# Designing a minibinder for a Tenacibaculum acetyltransferase

The target is a GNAT family acetyltransferase from Tenacibaculum.

Target sequence: MGTTIKELTDSKKYFNILSEEWKELITPVWQQHASSSNIYGLFLNNELIGGGILFSKMPPFATQFEKDNATLFEKGYLYLGYVWVRENHRNKGYASNFLTLLKNEHPNQKYWLTIEEENLRYFYEQNGFTVYAESENEYPKEWILTYNG

Starting binder: SEETRLYIRVAIGLSNRILRRFIREAERHGLRALRRFLERIFEMKERRGEEELVEELMRMAERLSDEEARMLVRLMRRQGMQ

Predicted structure:
Amino acid sequence: MGTTIKELTDSKKYFNILSEEWKELITPVWQQHASSSNIYGLFLNNELIGGGILFSKMPPFATQFEKDNATLFEKGYLYLGYVWVRENHRNKGYASNFLTLLKNEHPNQKYWLTIEEENLRYFYEQNGFTVYAESENEYPKEWILTYNG
Amino acid sequence: SEETRLYIRVAIGLSNRILRRFIREAERHGLRALRRFLERIFEMKERRGEEELVEELMRMAERLSDEEARMLVRLMRRQGMQ
Repeated sequence: MGTTIKELTDSKKYFNILSEEWKELITPVWQQHASSSNIYGLFLNNELIGGGILFSKMPPFATQFEKDNATLFEKGYLYLGYVWVRENHRNKGYASNFLTLLKNEHPNQKYWLTIEEENLRYFYEQNGFTVYAESENEYPKEWILTYNG
Repeated sequence: SEETRLYIRVAIGLSNRILRRFIREAERHGLRALRRFLERIFEMKERRGEEELVEELMRMAERLSDEEARMLVRLMRRQGMQ
């Protein structure tokens, strides 16, 4: 199946495929983050079916655990957030395809991200990420994962 | 802080469906001051000028425990890939 990624300059195009909750939360704050962010859309036969956002500064609504690890930006990592696949295209490997295409587009780029669910930890580990840090004595538990290129 | 004020403006703009979900999560965790904070937004967002409500909510936010402030951020934060 021929999937491609493309940078999207029209943020509303990407936000409209996200969950309603993510769309409502990111839209009002996007103007403050747009200049430090790049949206990449995942396309299947010219249909936008998913993607993600790369941040060169803290993403919206960052937790304290994330803020405490902000030196990763100084070490050359971009934060990978808002990774999404449309509901009707899930469980077909498209999220892994997105990560592979992103790695191919930027072969020396490092990434970091945060998850709160163990099944997502396994998914990202299968895609070359490793655990960098775990939150302590916090609810819910967070993991920061890194991809080191 | 300016970050707190921004988050308050975002919360005021949330749909009633999402605000009710946030209220239910605060209640489920027994976070009473956070629950009242969110209920105040739900009650007043259509009955009061935004700036007046923001200032009231800024004062209410000063009474949130550290745990409650963290939960508010987490509610706005959406966790992981769906």

Every structure and outcome here is computed by comparing predicted interfaces; none is measured.

## The binder's tail and first helix

With histidine in place of the binder's Gln79 and glycine in place of Met81, how does binding compare with the starting design?

Result: It is predicted to bind comparably. His79 gives the tail new contacts with target Thr114 and Glu116, while Gly81 gives up methionine's packing on target Val83, Ala95, Leu120 and Phe123. Gain and loss may cancel, or both may be minor. The start remains the working design.

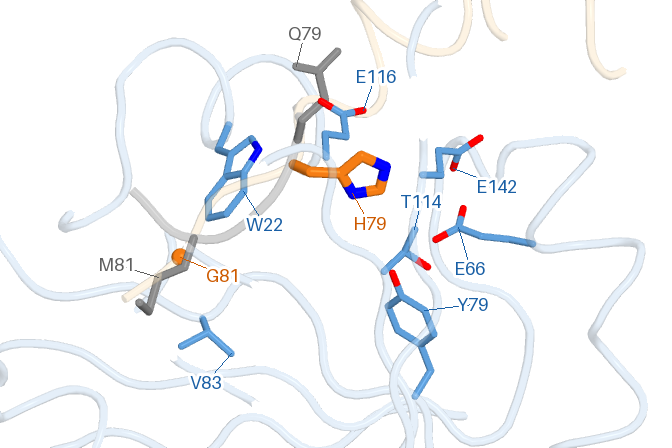
His79 and Gly81 near target Trp22, Val83, Thr114 and Glu116, with old side chains gray, new ones orange and the target's blue. Here and below, any dashes link polar atoms that lie close in one sampled model; some don't hold up in repeat predictions, and the text doesn't count them.

Would isoleucine in place of Tyr7, histidine for Ser15, and lysines for Ile18 and Gln79 make the binder better?

Result: Probably not; it looks far worse. Ser15's hydrogen bonds to target Glu24 vanish and the binder shifts, losing Glu3's salt bridge to target Lys67. Lys18 pairs with target Glu21, apparently too little compensation.

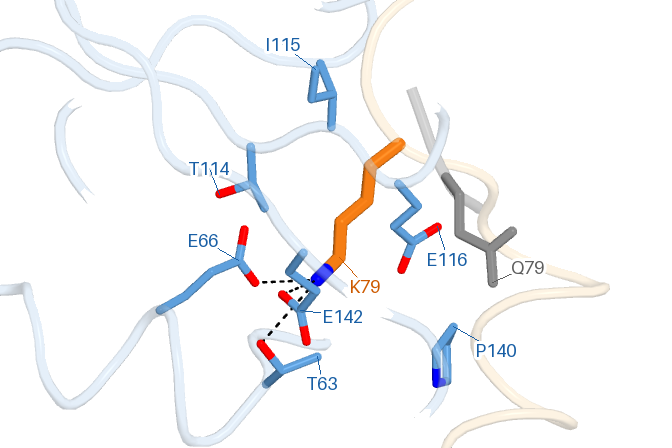
Lys79 with target Thr114, Glu116 and Glu142.

Do alanine in place of Leu14, proline for Ile18, phenylalanine for Leu75 and arginine for Gln79 weaken or strengthen binding?

Result: They are predicted to weaken it greatly, leaving no reliable placement. Alanine shortens a side chain that lay against target Leu25, and proline may distort helix 2, but neither is tested alone.

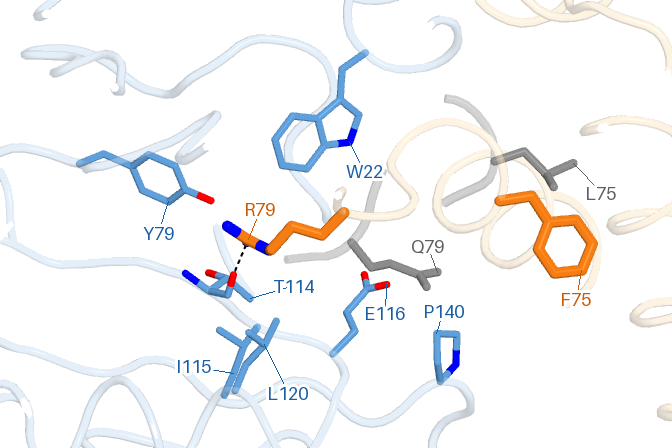
Arg79 and Phe75 with target Trp22, Glu116 and Pro140.

Following asparagine in place of Tyr7, alanine for Leu14, and lysines for Arg17 and Arg74, how does binding compare with the working design?

Result: It is predicted to be worse. Lys74 adds salt bridges to target Glu138 and Glu142, but both position 14 and Met76 lose touch with target Leu25. That lost hydrophobic cover may outweigh the new charge pairs.

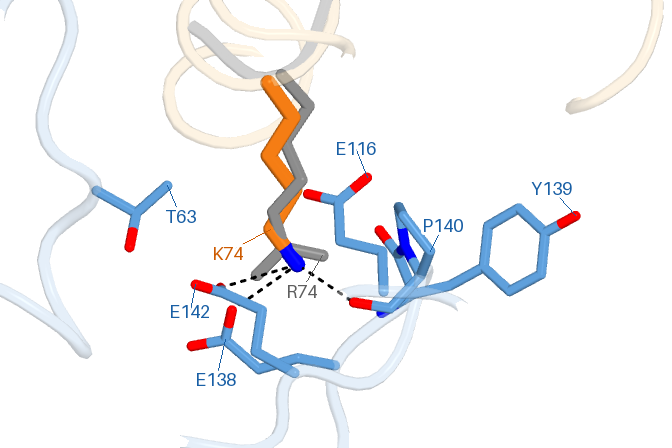
Lys74 with target Glu138, Pro140 and Glu142.

Would tyrosine in place of Val10, tryptophan for Met76, isoleucine for Arg78 and histidine for Gln79 improve the binder?

Result: Probably not; it looks far worse, and the model cannot place it with confidence. Val10 and Met76 both rested on target Phe61, where two bulky rings may not fit.

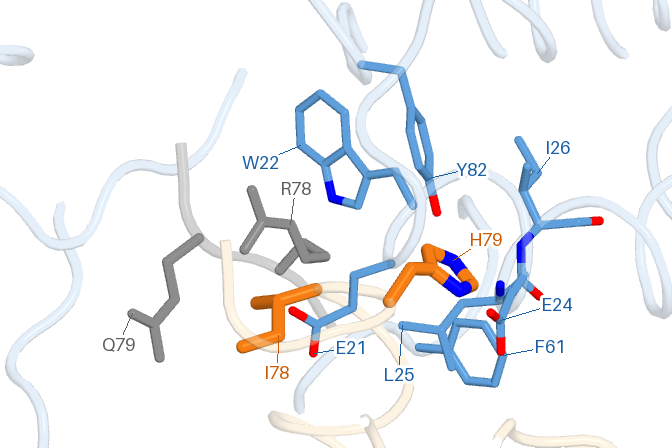
Ile78 and His79, overlaid on the working design's pose, with target Glu21, Trp22 and Leu25.

## Helix 2 and the target's glutamates

Do lysine in place of Arg17, arginine for His29, tyrosine for Phe42 and histidine for Gln79 weaken or strengthen binding?

Result: They strengthen predicted binding, and all four enter the working design. Lys17 forms a salt bridge with target Glu20, and His79 lies against target Glu21 and Trp22, where glutamine had no lasting partner. Arg29 keeps the contact with target Tyr139, while Tyr42 stays off the interface. The new contacts plausibly help, though no single change can be credited.

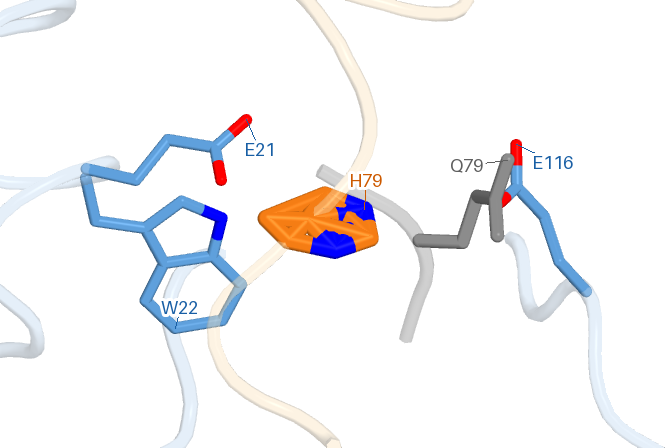
His79 with target Glu21, Trp22 and Glu116, the previous binder overlaid on the new pose.

With methionine in place of Tyr7 and proline for Gly49, how does the binder compare?

Result: It is expected to bind comparably, so neither change is kept. Methionine covers target Phe61 as tyrosine did, suggesting that a ring is optional here. Position 49 lies outside the interface.

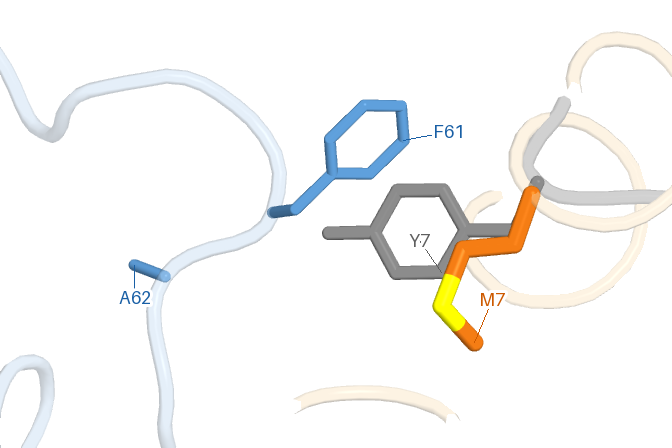
Met7 with target Phe61 and Ala62.

Would asparagine in place of Arg21, leucine for Arg28, glutamate for His79 and valine for Gly80 make a better binder?

Result: Probably not; it looks far worse. The binder's salt bridges from position 21 to target Glu21, Lys17 to target Glu20 and Arg70 to target Glu138 all disappear. Removing two positive charges and adding a negative one probably suits this acidic surface poorly.

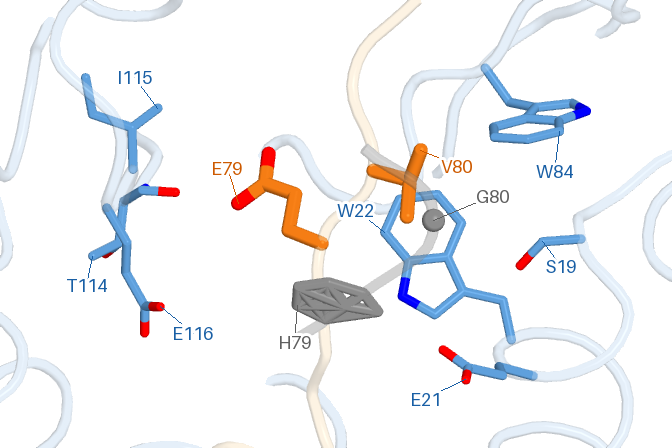
Glu79 and Val80 with target Glu21, Trp22 and Glu116.

Do lysine in place of Leu6, glutamines for Phe22 and Arg29, and phenylalanine for Arg78 weaken or strengthen binding?

Result: They weaken it sharply in the prediction, which finds no dependable pose. Leu6 had offered a nonpolar surface to target Val29, and Arg78 a positive charge to target Glu116. Either loss could matter, as could the other changes.

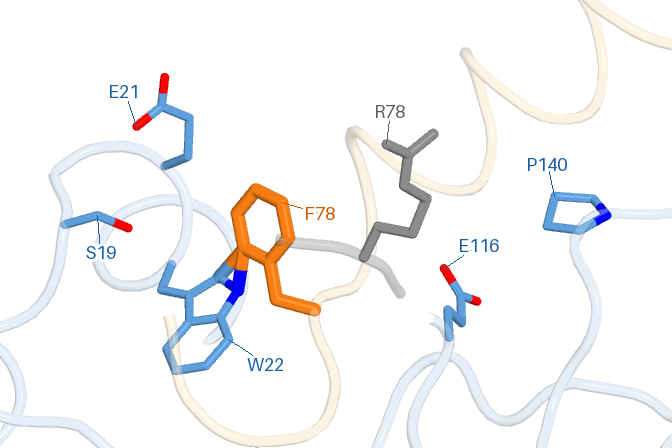
Phe78 with target Glu21, Trp22 and Glu116.

Following lysine in place of Ile18 and threonine for Arg74, how does the binder fare?

Result: It is predicted to bind far worse, with no trustworthy pose. Arg74 had paired with target Glu116 and Glu142 and hydrogen-bonded to the backbone of target Pro140. Short, neutral threonine is unlikely to span that network, though Lys18 may share the blame.

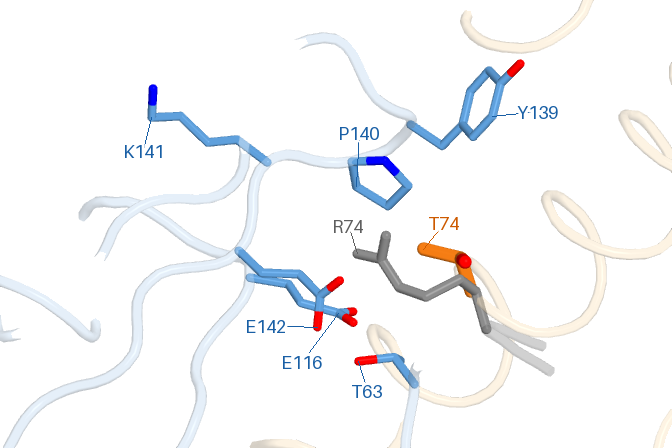
Thr74 with target Glu116, Pro140 and Glu142.

Would lysine in place of Arg21 and phenylalanine for Met71 make the binder better?

Result: Probably, yes, and both join the working design. Lys21 keeps the salt bridge to target Glu21 and also lies against that side chain. Phe71 rests on target Pro140, which methionine only grazed; aromatic rings often sit well on proline. The binder's Arg78 also gains contact with target Trp22. Together these may outweigh the binder's Glu25 coming close to the like-charged target Glu21.

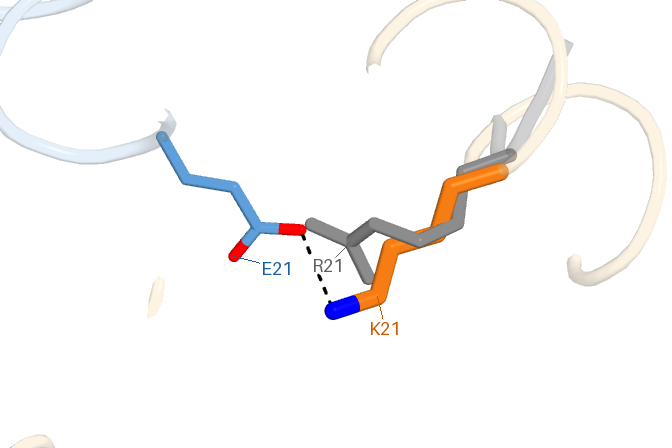
Lys21 of the binder with target Glu21.

## The contacts around target Phe61 and Tyr139

Do tryptophan in place of Tyr7 and tyrosine for Arg77 weaken or strengthen binding?

Result: They weaken predicted binding greatly. Trp7 still meets target Phe61, and Tyr77 hydrogen-bonds to target Glu66 and Tyr79. But arginine's salt bridge to that glutamate is gone, along with its packing on target Pro59 and Thr63. A neutral hydrogen bond seems a poor substitute, although tryptophan's bulk may also cost something.

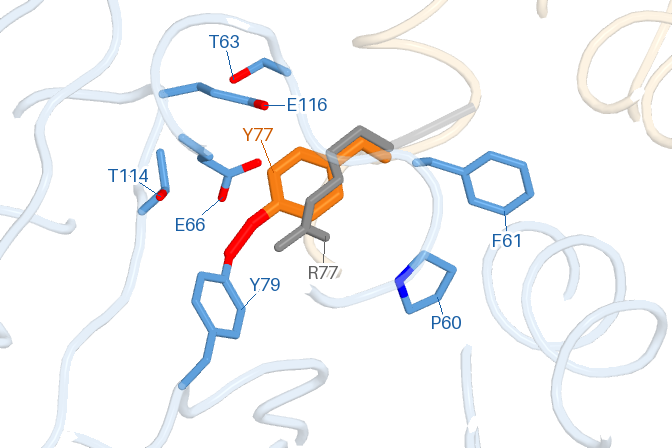
Tyr77 with target Phe61, Thr63, Glu66 and Tyr79.

With methionine in place of Glu3, leucine for Ile18, tyrosine for Arg70 and glutamate for Arg77, how does the binder compare?

Result: It is predicted to bind far worse, and its position becomes uncertain. The variant removes the salt-bridge partners of target Lys67, Glu138 and Glu66, and Glu77 would probably repel the last of these.

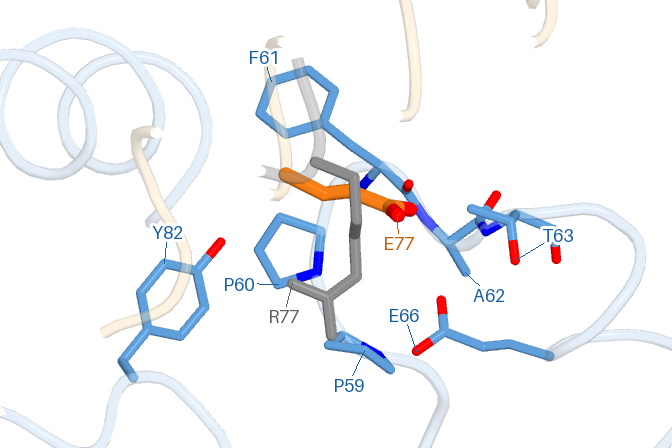
Glu77, overlaid on the working design's pose, with target Phe61, Thr63 and Glu66.

Would leucines in place of Arg29 and Met76, tyrosine for Arg77 and histidine for Arg78 improve the binder?

Result: Probably not; it looks far worse, with no convincing pose. Three arginines go at once, which had bonded to target Tyr139, Glu66 and Glu21 respectively. Their replacements likely lack the charge and reach to do the same work.

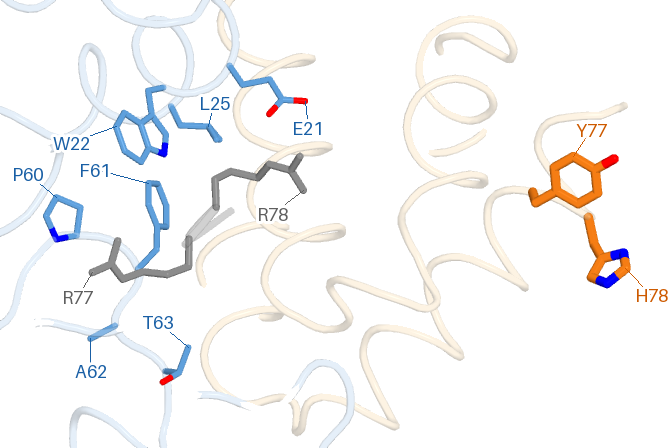
Tyr77 and His78, overlaid on the working design's pose, with target Glu21, Trp22 and Phe61.

Do glutamine in place of Arg29 and glutamate for Leu75 weaken or strengthen binding?

Result: They are predicted to weaken it greatly. Gln29 loses both arginine's packing on target Tyr139 and its hydrogen bond to that residue's backbone. Leu75 only brushed target Leu25, so any harm from Glu75 may come through the binder's fold or its extra negative charge.

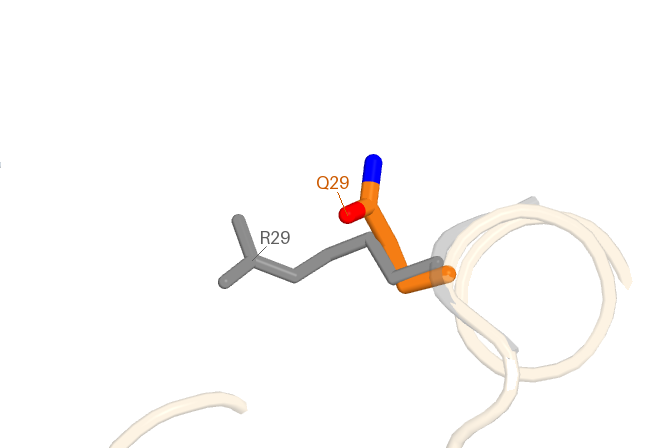
Gln29, with the previous binder overlaid on the new pose and no target residue near enough to draw.

## The hydrophobic patches and the tail

Following leucine in place of Ile18 and serine for Gln82, how does the binder compare?

Result: It is expected to bind worse. Leu18 keeps contact with target Glu21 and adds Glu24. Ser82 touches target Trp84 but loses glutamine's hydrogen bonds to target Arg90 and Tyr124 and its packing on Val83 and Leu120. The shortened side chain is the likelier cause, though every variant that alters Ile18 also does worse.

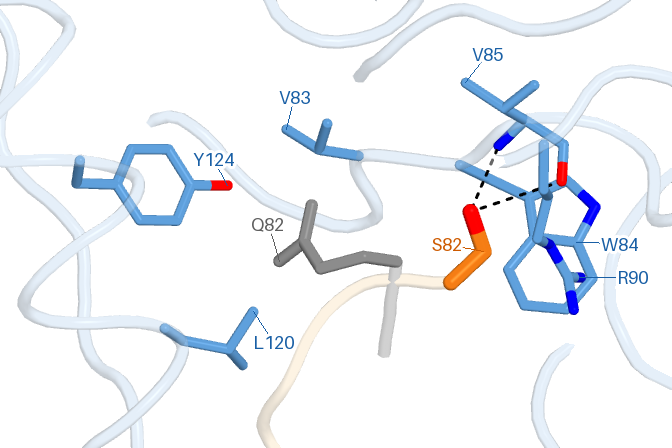
Ser82 with target Trp84, Arg90, Leu120 and Tyr124.

Would isoleucine in place of Val10 and valine for Arg29 make the binder better?

Result: Probably not; it looks worse. Ile10 adds target Val29 to its contacts with Pro28 and Phe61. The binder's new Val29 still touches target Tyr139, but its side chain cannot hydrogen-bond to the backbone there, which may cost more than the added packing brings.

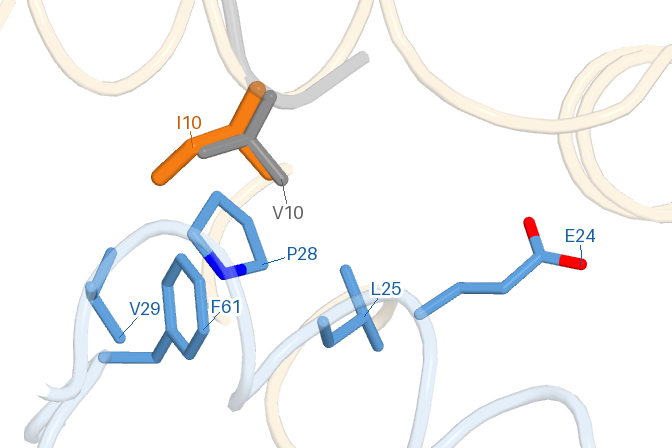
Ile10 with target Pro28, Val29 and Phe61.

Do tyrosine in place of Leu14 and methionine for Arg77 weaken or strengthen binding?

Result: They weaken predicted binding severely, leaving no credible pose. Methionine is long but cannot supply arginine's salt bridge to target Glu66, and tyrosine may crowd leucine's spot on target Glu24 and Leu25.

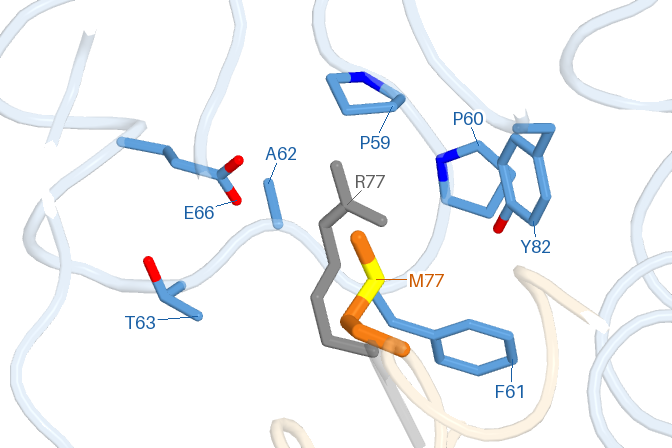
Met77, overlaid on the working design's pose, with target Phe61, Thr63 and Glu66.

With isoleucine in place of Tyr7 and glycine for Met81, how does the binder compare?

Result: It is predicted to bind comparably, and the working design stands. Ile7 still covers target Phe61, while Gly81 largely gives up methionine's contact with target Trp22 and Trp84. Glycine has now appeared here twice without a net cost, so this packing seems dispensable.

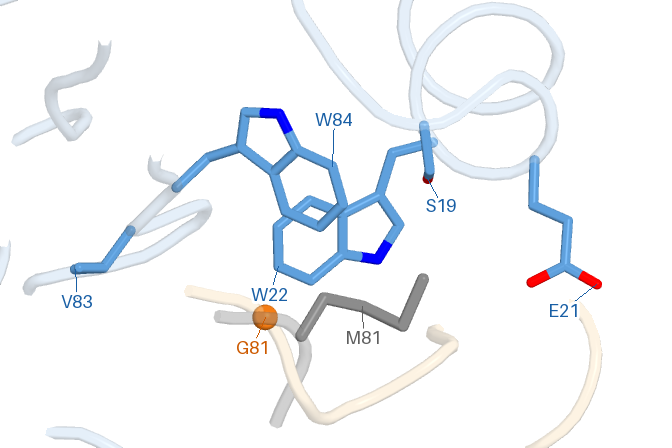
Gly81 with target Trp22, Val83 and Trp84.

## What the target wants from a binder

The best design carries Lys17, Lys21, Arg29, Tyr42, Phe71 and His79, and is predicted to bind far better than the start.

Best design: SEETRLYIRVAIGLSNKILRKFIREAERRGLRALRRFLERIYEMKERRGEEELVEELMRMAERLSDEEARFLVRLMRRHGMQ

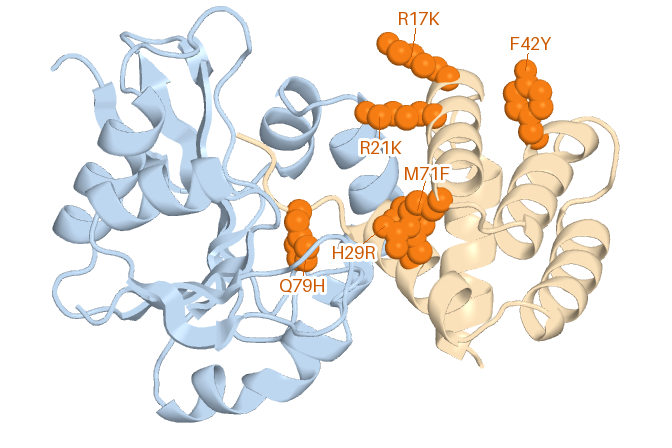
The whole complex, with the target pale blue, the binder pale orange and side chains that differ from the start as orange spheres.

The predictions favor long, positive side chains facing the target's glutamates: the binder's Lys21 and Arg78 at target Glu21, Arg77 at Glu66, Arg74 at Glu116 and Glu142, and Arg70 at Glu138. Arg29 adds a hydrogen bond to the backbone of target Tyr139. Every variant replacing Arg29, Arg74, Arg77 or Arg78 does worse, though always alongside other changes.

They also favor moderately sized hydrophobic residues at binder positions 6, 10, 14 and 76, covering target Leu25, Pro28, Val29 and Phe61, with Ile18 retained and Phe71 against target Pro140. The binder's Ser15, His79 and Gln82 supply hydrogen bonds, and its Glu3 pairs with target Lys67. Position 7 appears to accept tyrosine, methionine or isoleucine, and position 81 tolerates glycine.

The predictions argue against adding negative charge near the target's glutamates, shortening side chains that reach a polar partner, and either stripping the Leu25 and Phe61 patch or crowding it with larger rings.